Q: A tryptophan followed by three glutamates marks this site on the target, a DUF695 domain-containing protein from Chryseobacterium.

The target sequence: MELRSDIEPDLKTAENRYPGILKLILDYTAHVDLSGDEDLSVYSQLESELHSITQKNVSQYSMEWWEEEGIEVLAFRIALPDPEKVENLSPEEIEEITFRIENPVIINKDWEEQTFEEQFSLYLDNYYRQFLALNKDK

The starting 75-residue minibinder: MRERERRLLDRVIYFFRLLAEHPQDLDILSALKEAVEDAFRFARSNGGEFLFFSARYLAKEGRIIRKEARRRARQ

The predicted pose of the binder on its target:
């Protein structure tokens, strides 16, 4: 089932933001690995730059990406705009969103051959759960 | 597929053990992070839960080793 555009994740914006966010996180990681960040000044600069790009509070994300889901997934999660409230959310739309959470698309290609959407299709479940949390009781 | 998972996990284990022996070595740390990211990338495309969680666990242990080494260098 196709969903209306104000429900769908804004993958175009995420893709546009992704390379810059990835570079910022890598530069941060290299600095901290070399010198540490005892007073959190390097982290505060990173937070400010990511906030400027995304308008998101990135304190919810761990920058220890290599202990979590990896840097590519971290950069994607930061790059993706948060879901918004929509009007007239139908039961059919809720059912489709729930289906997508429960049935992630399996991509049978090497990473290098995948589109941006294909690369991150397995990580849209958090977006849809956030969407439902924001909209389901409306 | 199983063979590729084994090789990816063996690389993570190899650099984790090197990091434990040389916790101040930033090249080893970088190699471990790279091995972990390669494992994560493979697991995303192939449903390798054992590989994913094993790599993640060793990454967390590596961070503990590195944090302790940095603390000792300051003393």
């Amino acid at each position: 089932m196709e969903l209306r555009s104000d429900i769908e994740p804004d993958l175009k914006t995420a893709e546009n933001r992704y390379p810059g966010i990835l570079k910022l996180i890598l530069d941060y990681t290299a600095h901290v690995d070399l010198s540490g960040d005892e007073d959190l000044s390097v982290y505060s600069q990173l937070e400010s730059e990511l906030h400027s790009i995304t308008q998101k509070n990135v304190s919810q994300y761990s920058m220890e990406w290599w202990e979590e889901e990896g840097i590519e997934v971290l950069a994607f999660r930061i790059a993706l705009p948060d879901p918004e409230k929509v009007e007239n959310l139908s039961p059919e739309e809720i059912e489709e969103i729930t289906f997508r959470i429960e049935n992630p698309v399996i991509i049978n290609k090497d990473w290098e051959e995948q589109t941006f959407e294909e690369q991150f299709s397995l990580y849209l479940d958090n977006y849809y759960r956030q969407f439902l949390a924001l909209n389901k009781d409306k | 597929m199983r063979e590729r998972e084994r090789r990816l996990l063996d690389r993570v284990i190899y650099f984790f053990r090197l990091l434990a022996e040389h916790p101040q070595d930033l090249d080893i740390l970088s190699a471990l992070k790279e091995a972990v990211e390669d494992a994560f990338r493979f697991a995303r495309s192939n449903g390798g839960e054992f590989l994913f969680f094993s790599a993640r666990y060793l990454a967390k242990e590596g961070r503990i080793i590195r944090k302790e080494a940095r603390r000792r260098a300051r003393q």

How do they meet?

A: The binder's second and third helices lie against acidic loops and helices around the target's Trp66 and Trp111. Nothing here is measured; structures and binding outcomes are all computed. Each variant is built on, and compared with, the baseline, meaning the best binder so far.

Q: Does Ser45Gln give the target a stronger partner than the starting design?

A: No, an equivalent one is predicted. On the second helix, serine hydrogen-bonds to target Gln114, whereas the longer glutamine only grazes it, Trp111 and Leu122. Binder Arg70 gains contact with target Ser35, perhaps compensating. Serine stays.

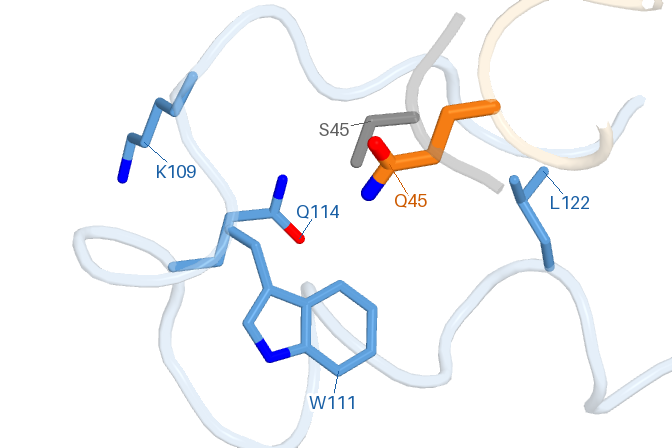
Ser45Gln, with the old side chain gray, the new one orange, and target Lys109, Trp111, Gln114 and Leu122 blue. Here and below, any dashes link polar atoms that lie close in one sampled model; only those that persist from model to model count as bonds in the text.

Q: After Arg41Tyr and Ala59Val, how well does it bind?

A: Far less well, the prediction says, with no reliable placement. Arg41 had paired with target Glu72 and rested on Trp111, while Ala59 touched target Trp66. Lost charge or added bulk could be responsible.

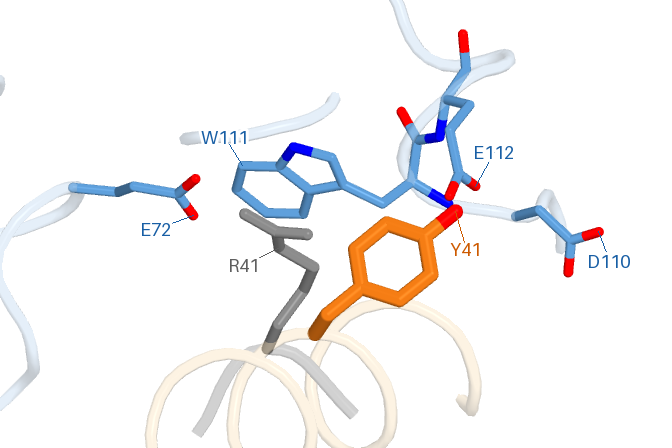
Arg41Tyr overlaid on the baseline pose, near target Glu72 and Trp111.

Q: Tighter or looser after Glu37Arg with Phe52Leu?

A: Neither, really, as modelled. Arg37 turns a like-charge approach to target Glu72 into a salt bridge, but gives up hydrogen bonds to the target backbone. Leu52 loses phenylalanine's contact with target Glu69. Gains and losses may cancel, and neither substitution is kept.

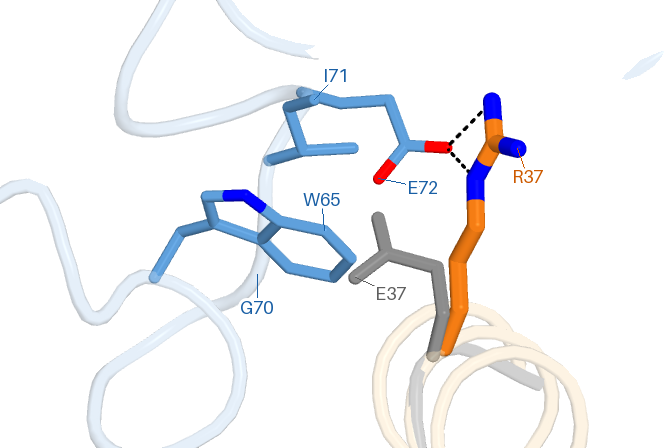
Glu37Arg beside target Ile71 and Glu72.

Q: Summarise the binding consequence of Glu37Gln.

A: Predicted binding is essentially unaltered. The neutral amide keeps the hydrogen bond to target Ile71's backbone and adds packing against Trp65. Removing the charge near target Glu72 brings no evident benefit, so glutamate remains.

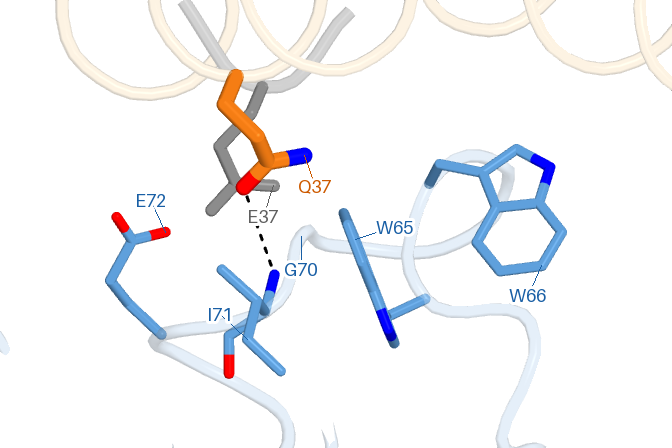
Glu37Gln among target Trp65, Gly70, Ile71 and Glu72.

Q: Does Asn46Tyr make a stronger partner?

A: Yes, a far stronger one is predicted, and it becomes the baseline. Asparagine, late in the second helix, had no lasting contact. Tyrosine lies along target Asn108, Lys109 and Asp110, hydrogen-bonding to Asp110's backbone and side chain. Binder Ser45 also gains a backbone hydrogen bond with target Asn108. Securing this loop apparently outweighs binder Leu29 and Leu32 losing touch with target Trp66.

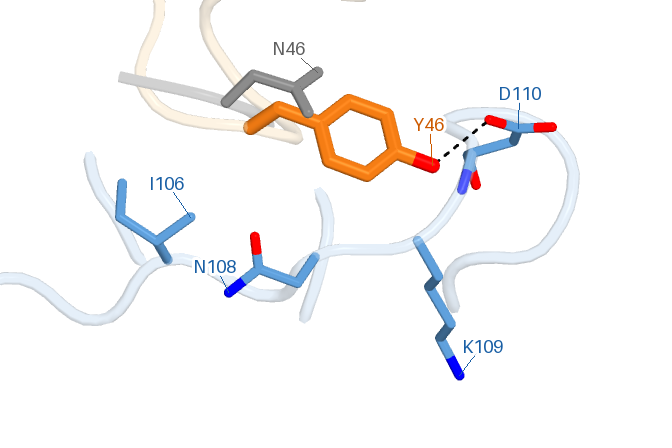
Asn46Tyr beside target Asn108, Lys109 and Asp110.

Q: How well does it bind after Arg66Phe?

A: Probably far less well, and no dependable complex is predicted. This third-helix arginine had hydrogen-bonded to target Asp33's backbone. A phenyl ring cannot do that, though whether this explains the drop is uncertain.

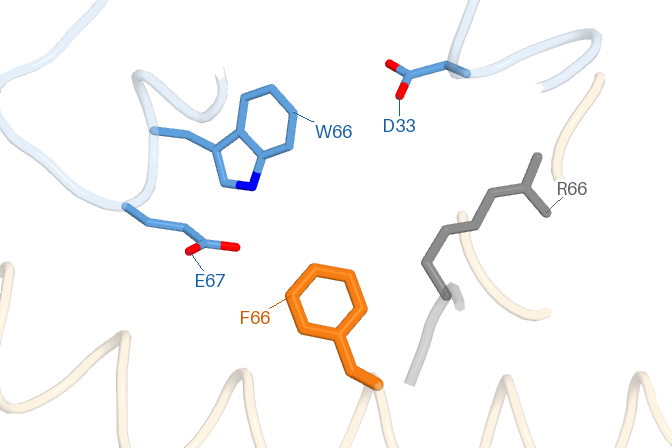
Arg66Phe overlaid on the baseline pose, near target Asp33, Trp66 and Glu67.

Q: Tighter or looser after Leu29Lys?

A: Much looser, by prediction, with no settled arrangement. Leucine, on the second helix, had rested against target Asp33. Lysine offers an opposite charge, but may be a poor replacement for compact hydrophobic packing.

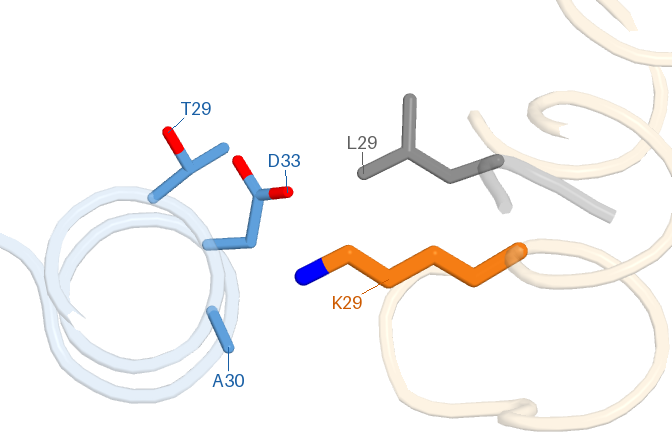
Leu29Lys overlaid on the baseline pose, near target Thr29, Ala30 and Asp33.

Q: What is the consequence of Arg41Met?

A: Reduced binding is expected. Methionine still lies against target Trp111 but loses arginine's packing and salt bridge with Glu72, suggesting that this position benefits from charge as well as length.

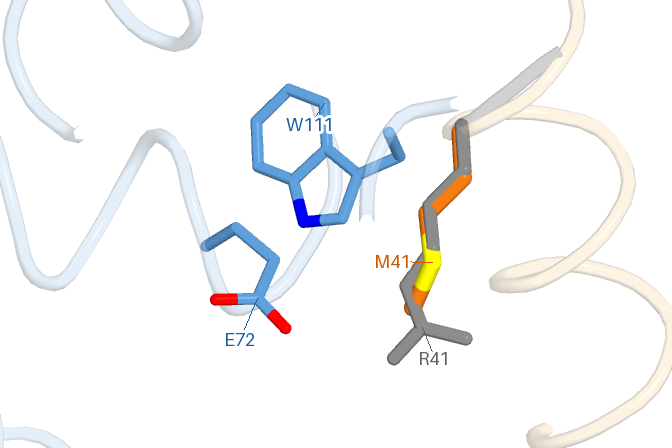
Arg41Met beside target Glu72 and Trp111.

Q: Does Lys60Tyr give the target a stronger partner?

A: No, a comparable one in the prediction. Both side chains lean on target Glu67 from the third helix, so the ring seems to add little. Lysine stays.

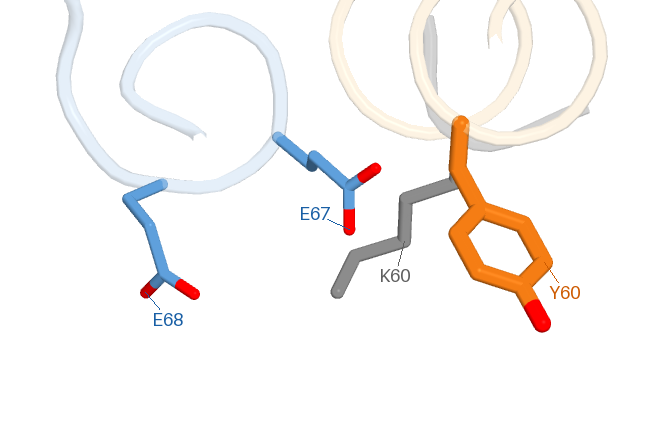
Lys60Tyr near target Glu67 and Glu68.

Q: After Arg70Glu, how well does it bind?

A: Probably better, as computed, and this is the new baseline. Arginine had hydrogen-bonded from the third helix to target Ser35's backbone, while glutamate makes no persistent target contact. The contacts do not explain the gain.

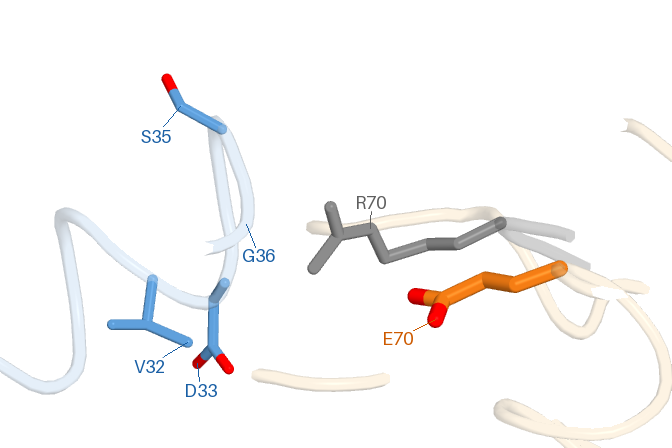
Arg70Glu near target Asp33, Ser35 and Gly36.

Q: Tighter or looser with Leu26Val and Ser45Asn?

A: Looser, as modelled. The shorter valine keeps target Leu34 but loses Asp33. Asn45 touches target Trp111 but lacks serine's hydrogen bonds with Asn108 and Gln114. The salt bridge from binder Arg4 to target Asp110 also goes. Either substitution could be at fault.

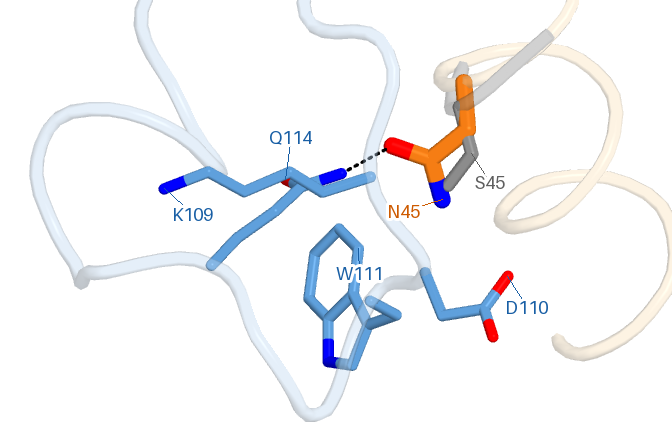
Ser45Asn near target Asp110, Trp111 and Gln114.

Q: Sum up Glu37Leu with Ser45Ala.

A: Predicted binding is greatly reduced, and the binder's position is uncertain. Glu37 had hydrogen-bonded to target Ile71's backbone, and Ser45 to target Gln114. Neither new side chain can make such bonds, a plausible cause, though their effects cannot be separated.

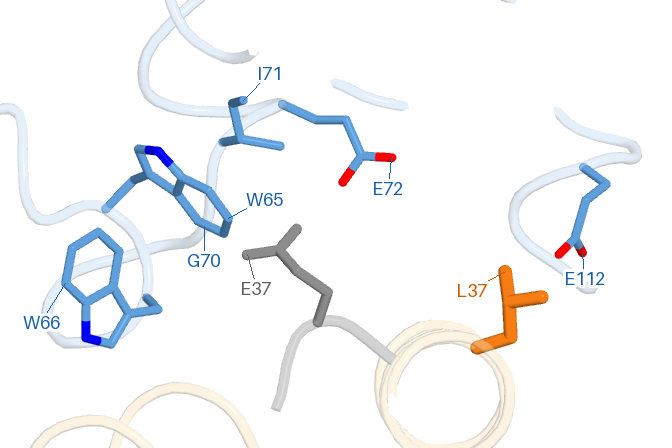
Glu37Leu overlaid on the baseline pose, near target Trp65, Gly70 and Ile71.

Q: Do Arg41Lys and Tyr46Ala make a stronger partner?

A: No, a far weaker one is predicted. Lysine preserves the salt bridge to target Glu72 but not the packing against Trp111. Alanine gives up all of tyrosine's loop contacts, and binder Arg4 and Ser45 lose their bonds to target Asp110 and Asn108. Releasing that loop probably matters, but both substitutions may contribute.

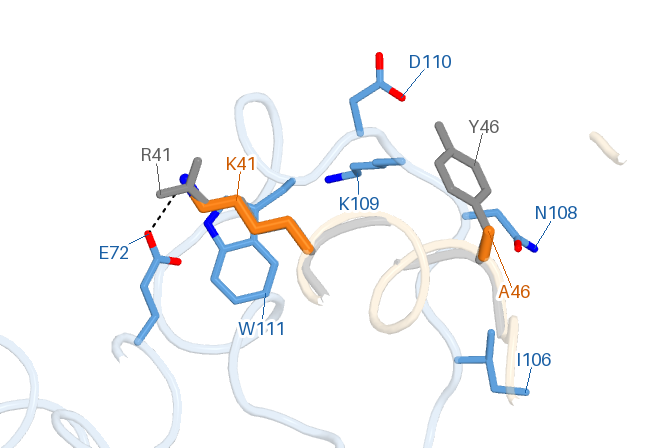
Tyr46Ala and Arg41Lys with target Glu72, Asn108, Asp110 and Trp111.

Q: How well does it bind after Lys33Trp and Lys60Arg?

A: Probably much less well; no convincing complex is modelled. Lys33 had bridged to target Asp33 while lying against Trp65 and Trp66, and Lys60 had touched target Glu67. The bulky, uncharged tryptophan is the more drastic change, but it is not tested alone.

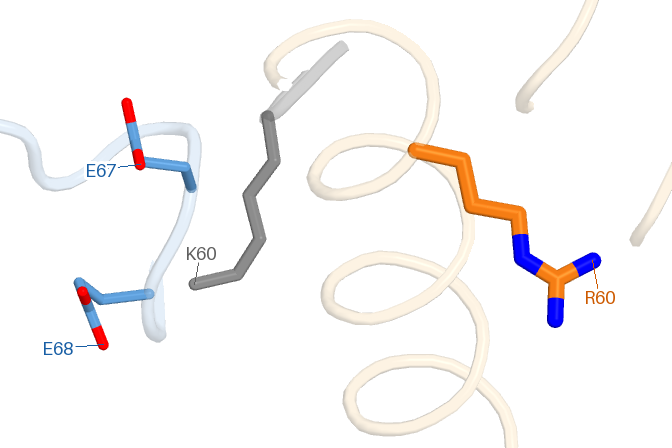
Lys60Arg overlaid on the baseline pose, near target Glu67 and Glu68.

Q: Tighter or looser after Tyr46Arg?

A: Far looser, by prediction. Arginine hydrogen-bonds to target Asn108 and forms a salt bridge with Asp110, yet loses the ring's packing and the bond to Asp110's backbone. Binder Arg44 also leaves target Trp111. Charge pairing seems unable to replace tyrosine's fit.

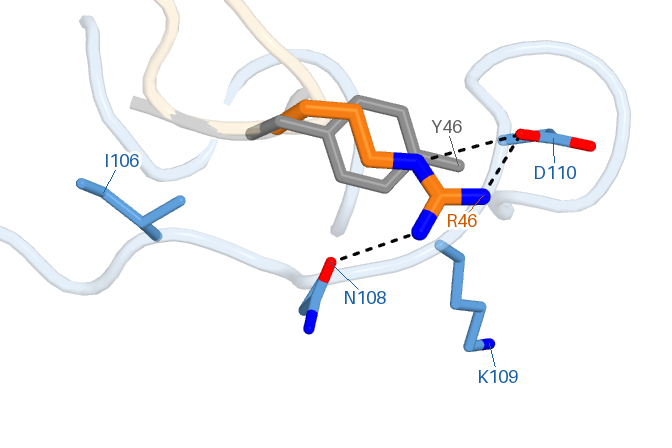
Tyr46Arg beside target Asn108, Lys109 and Asp110.

Q: Summarise the effect of Arg44Lys.

A: Reduced binding is predicted. Lysine keeps the same target partners: Glu69's backbone, the Glu72 salt bridge, and Val73, Trp111 and Tyr123. Only binder Phe40's contact with target Glu68 disappears, so the contacts explain little. Arginine's broad, flat tip may fit better among the aromatic rings.

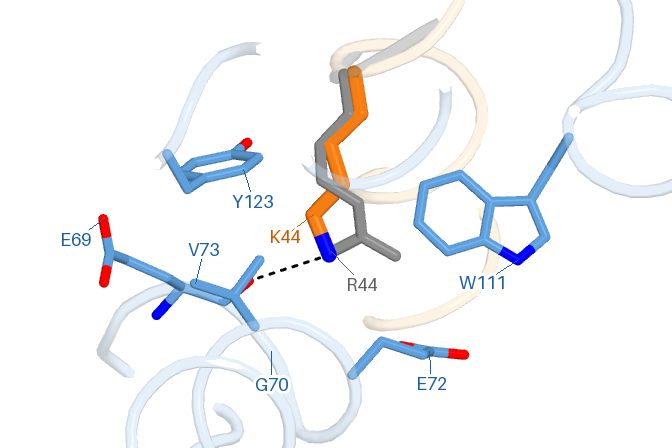
Arg44Lys among target Glu69, Glu72, Val73, Trp111 and Tyr123.

Q: Does Gly48Ala with Arg66Phe give a stronger partner?

A: Yes, a stronger one is predicted, and both enter the baseline. Phe66 rests against target Asp33 in place of arginine's hydrogen bond, and binder Leu32 regains target Trp66. Position 48 has no stable target contact either way, though alanine may stiffen its loop. Arg66Phe alone fares badly in the earlier baseline, so its effect seems to depend on Ala48, Glu70 or both.

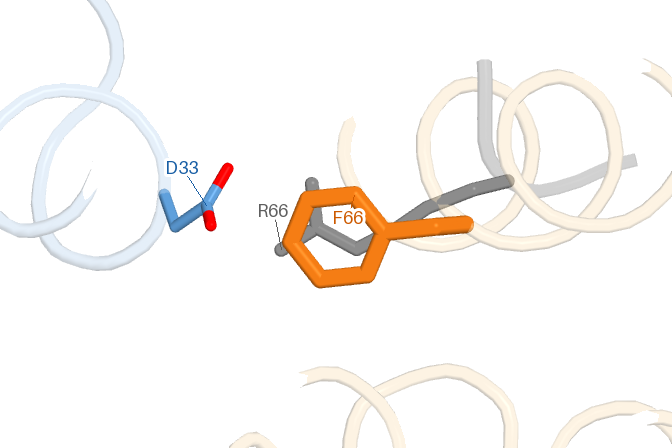
Arg66Phe beside target Asp33.

Q: After Phe40Met and Arg44Leu, how well does it bind?

A: Far less well, as computed, with no trustworthy placement. Phe40 had spanned target Trp66, Glu68, Glu69 and Gly70, and methionine lacks its flat face. Leucine cannot supply Arg44's salt bridge or hydrogen bond. Either loss might be enough.

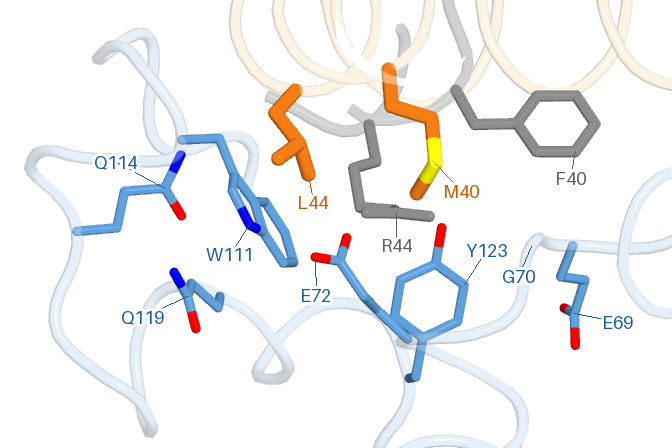
Arg44Leu and Phe40Met overlaid on the baseline pose, near target Glu69, Glu72 and Trp111.

Q: Tighter or looser after Ala59Ile?

A: Much looser, the prediction says. Isoleucine still touches target Trp66 from the third helix but loses Glu67, and binder Leu29, Leu32 and Lys33 all lose that tryptophan. Despite new contacts elsewhere, including a salt bridge from binder Arg63 to target Asp33, the branched side chain seems to crowd its neighbours away.

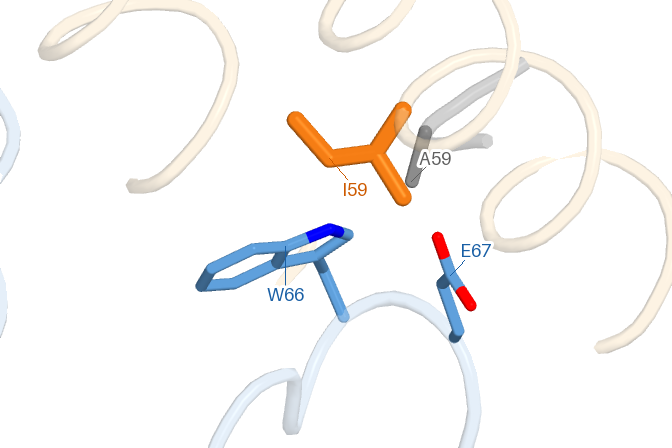
Ala59Ile beside target Trp66 and Glu67.

Q: Which design is best overall?

A: The one carrying Asn46Tyr, Gly48Ala, Arg66Phe and Arg70Glu. Its interface is confidently modelled, and its predicted binding is far better than at the start.

Its sequence: MRERERRLLDRVIYFFRLLAEHPQDLDILSALKEAVEDAFRFARSYGAEFLFFSARYLAKEGRIIFKEAERRARQ

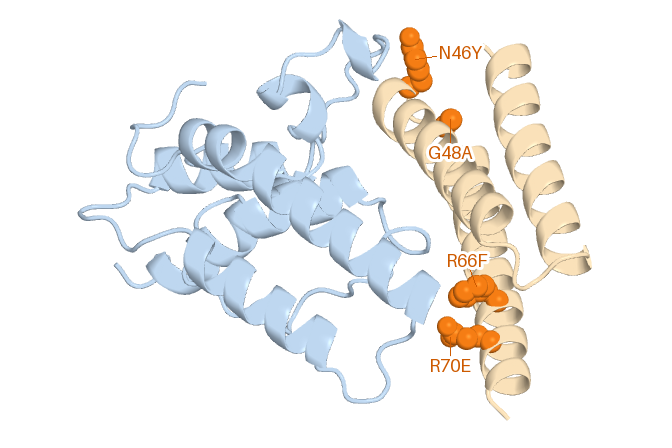
The final complex, target pale blue and binder pale orange, with side chains that differ from the start as orange spheres.

Q: What does this target want from a binder?

A: The predictions favor tyrosine at binder position 46, packing and hydrogen-bonding along target Asn108 to Asp110, with Ser45 beside it. They favor arginines at 41 and 44, which both pair with target Glu72 and lie against Trp111. Around target Trp66, they favor a small alanine at 59 and keeping the binder's Leu29; its Lys33 and Phe40 also look important, though they change only in paired substitutions. Binder Glu70 helps for unclear reasons, and Ala48 with Phe66 helps as a pair.

Binder position 37 tolerates glutamine and position 60 tyrosine, without predicted gain. The things to avoid are bulk at 59, loss of charge at 41, and trading the packing at 29 or 46 for a positive charge, however acidic the target looks.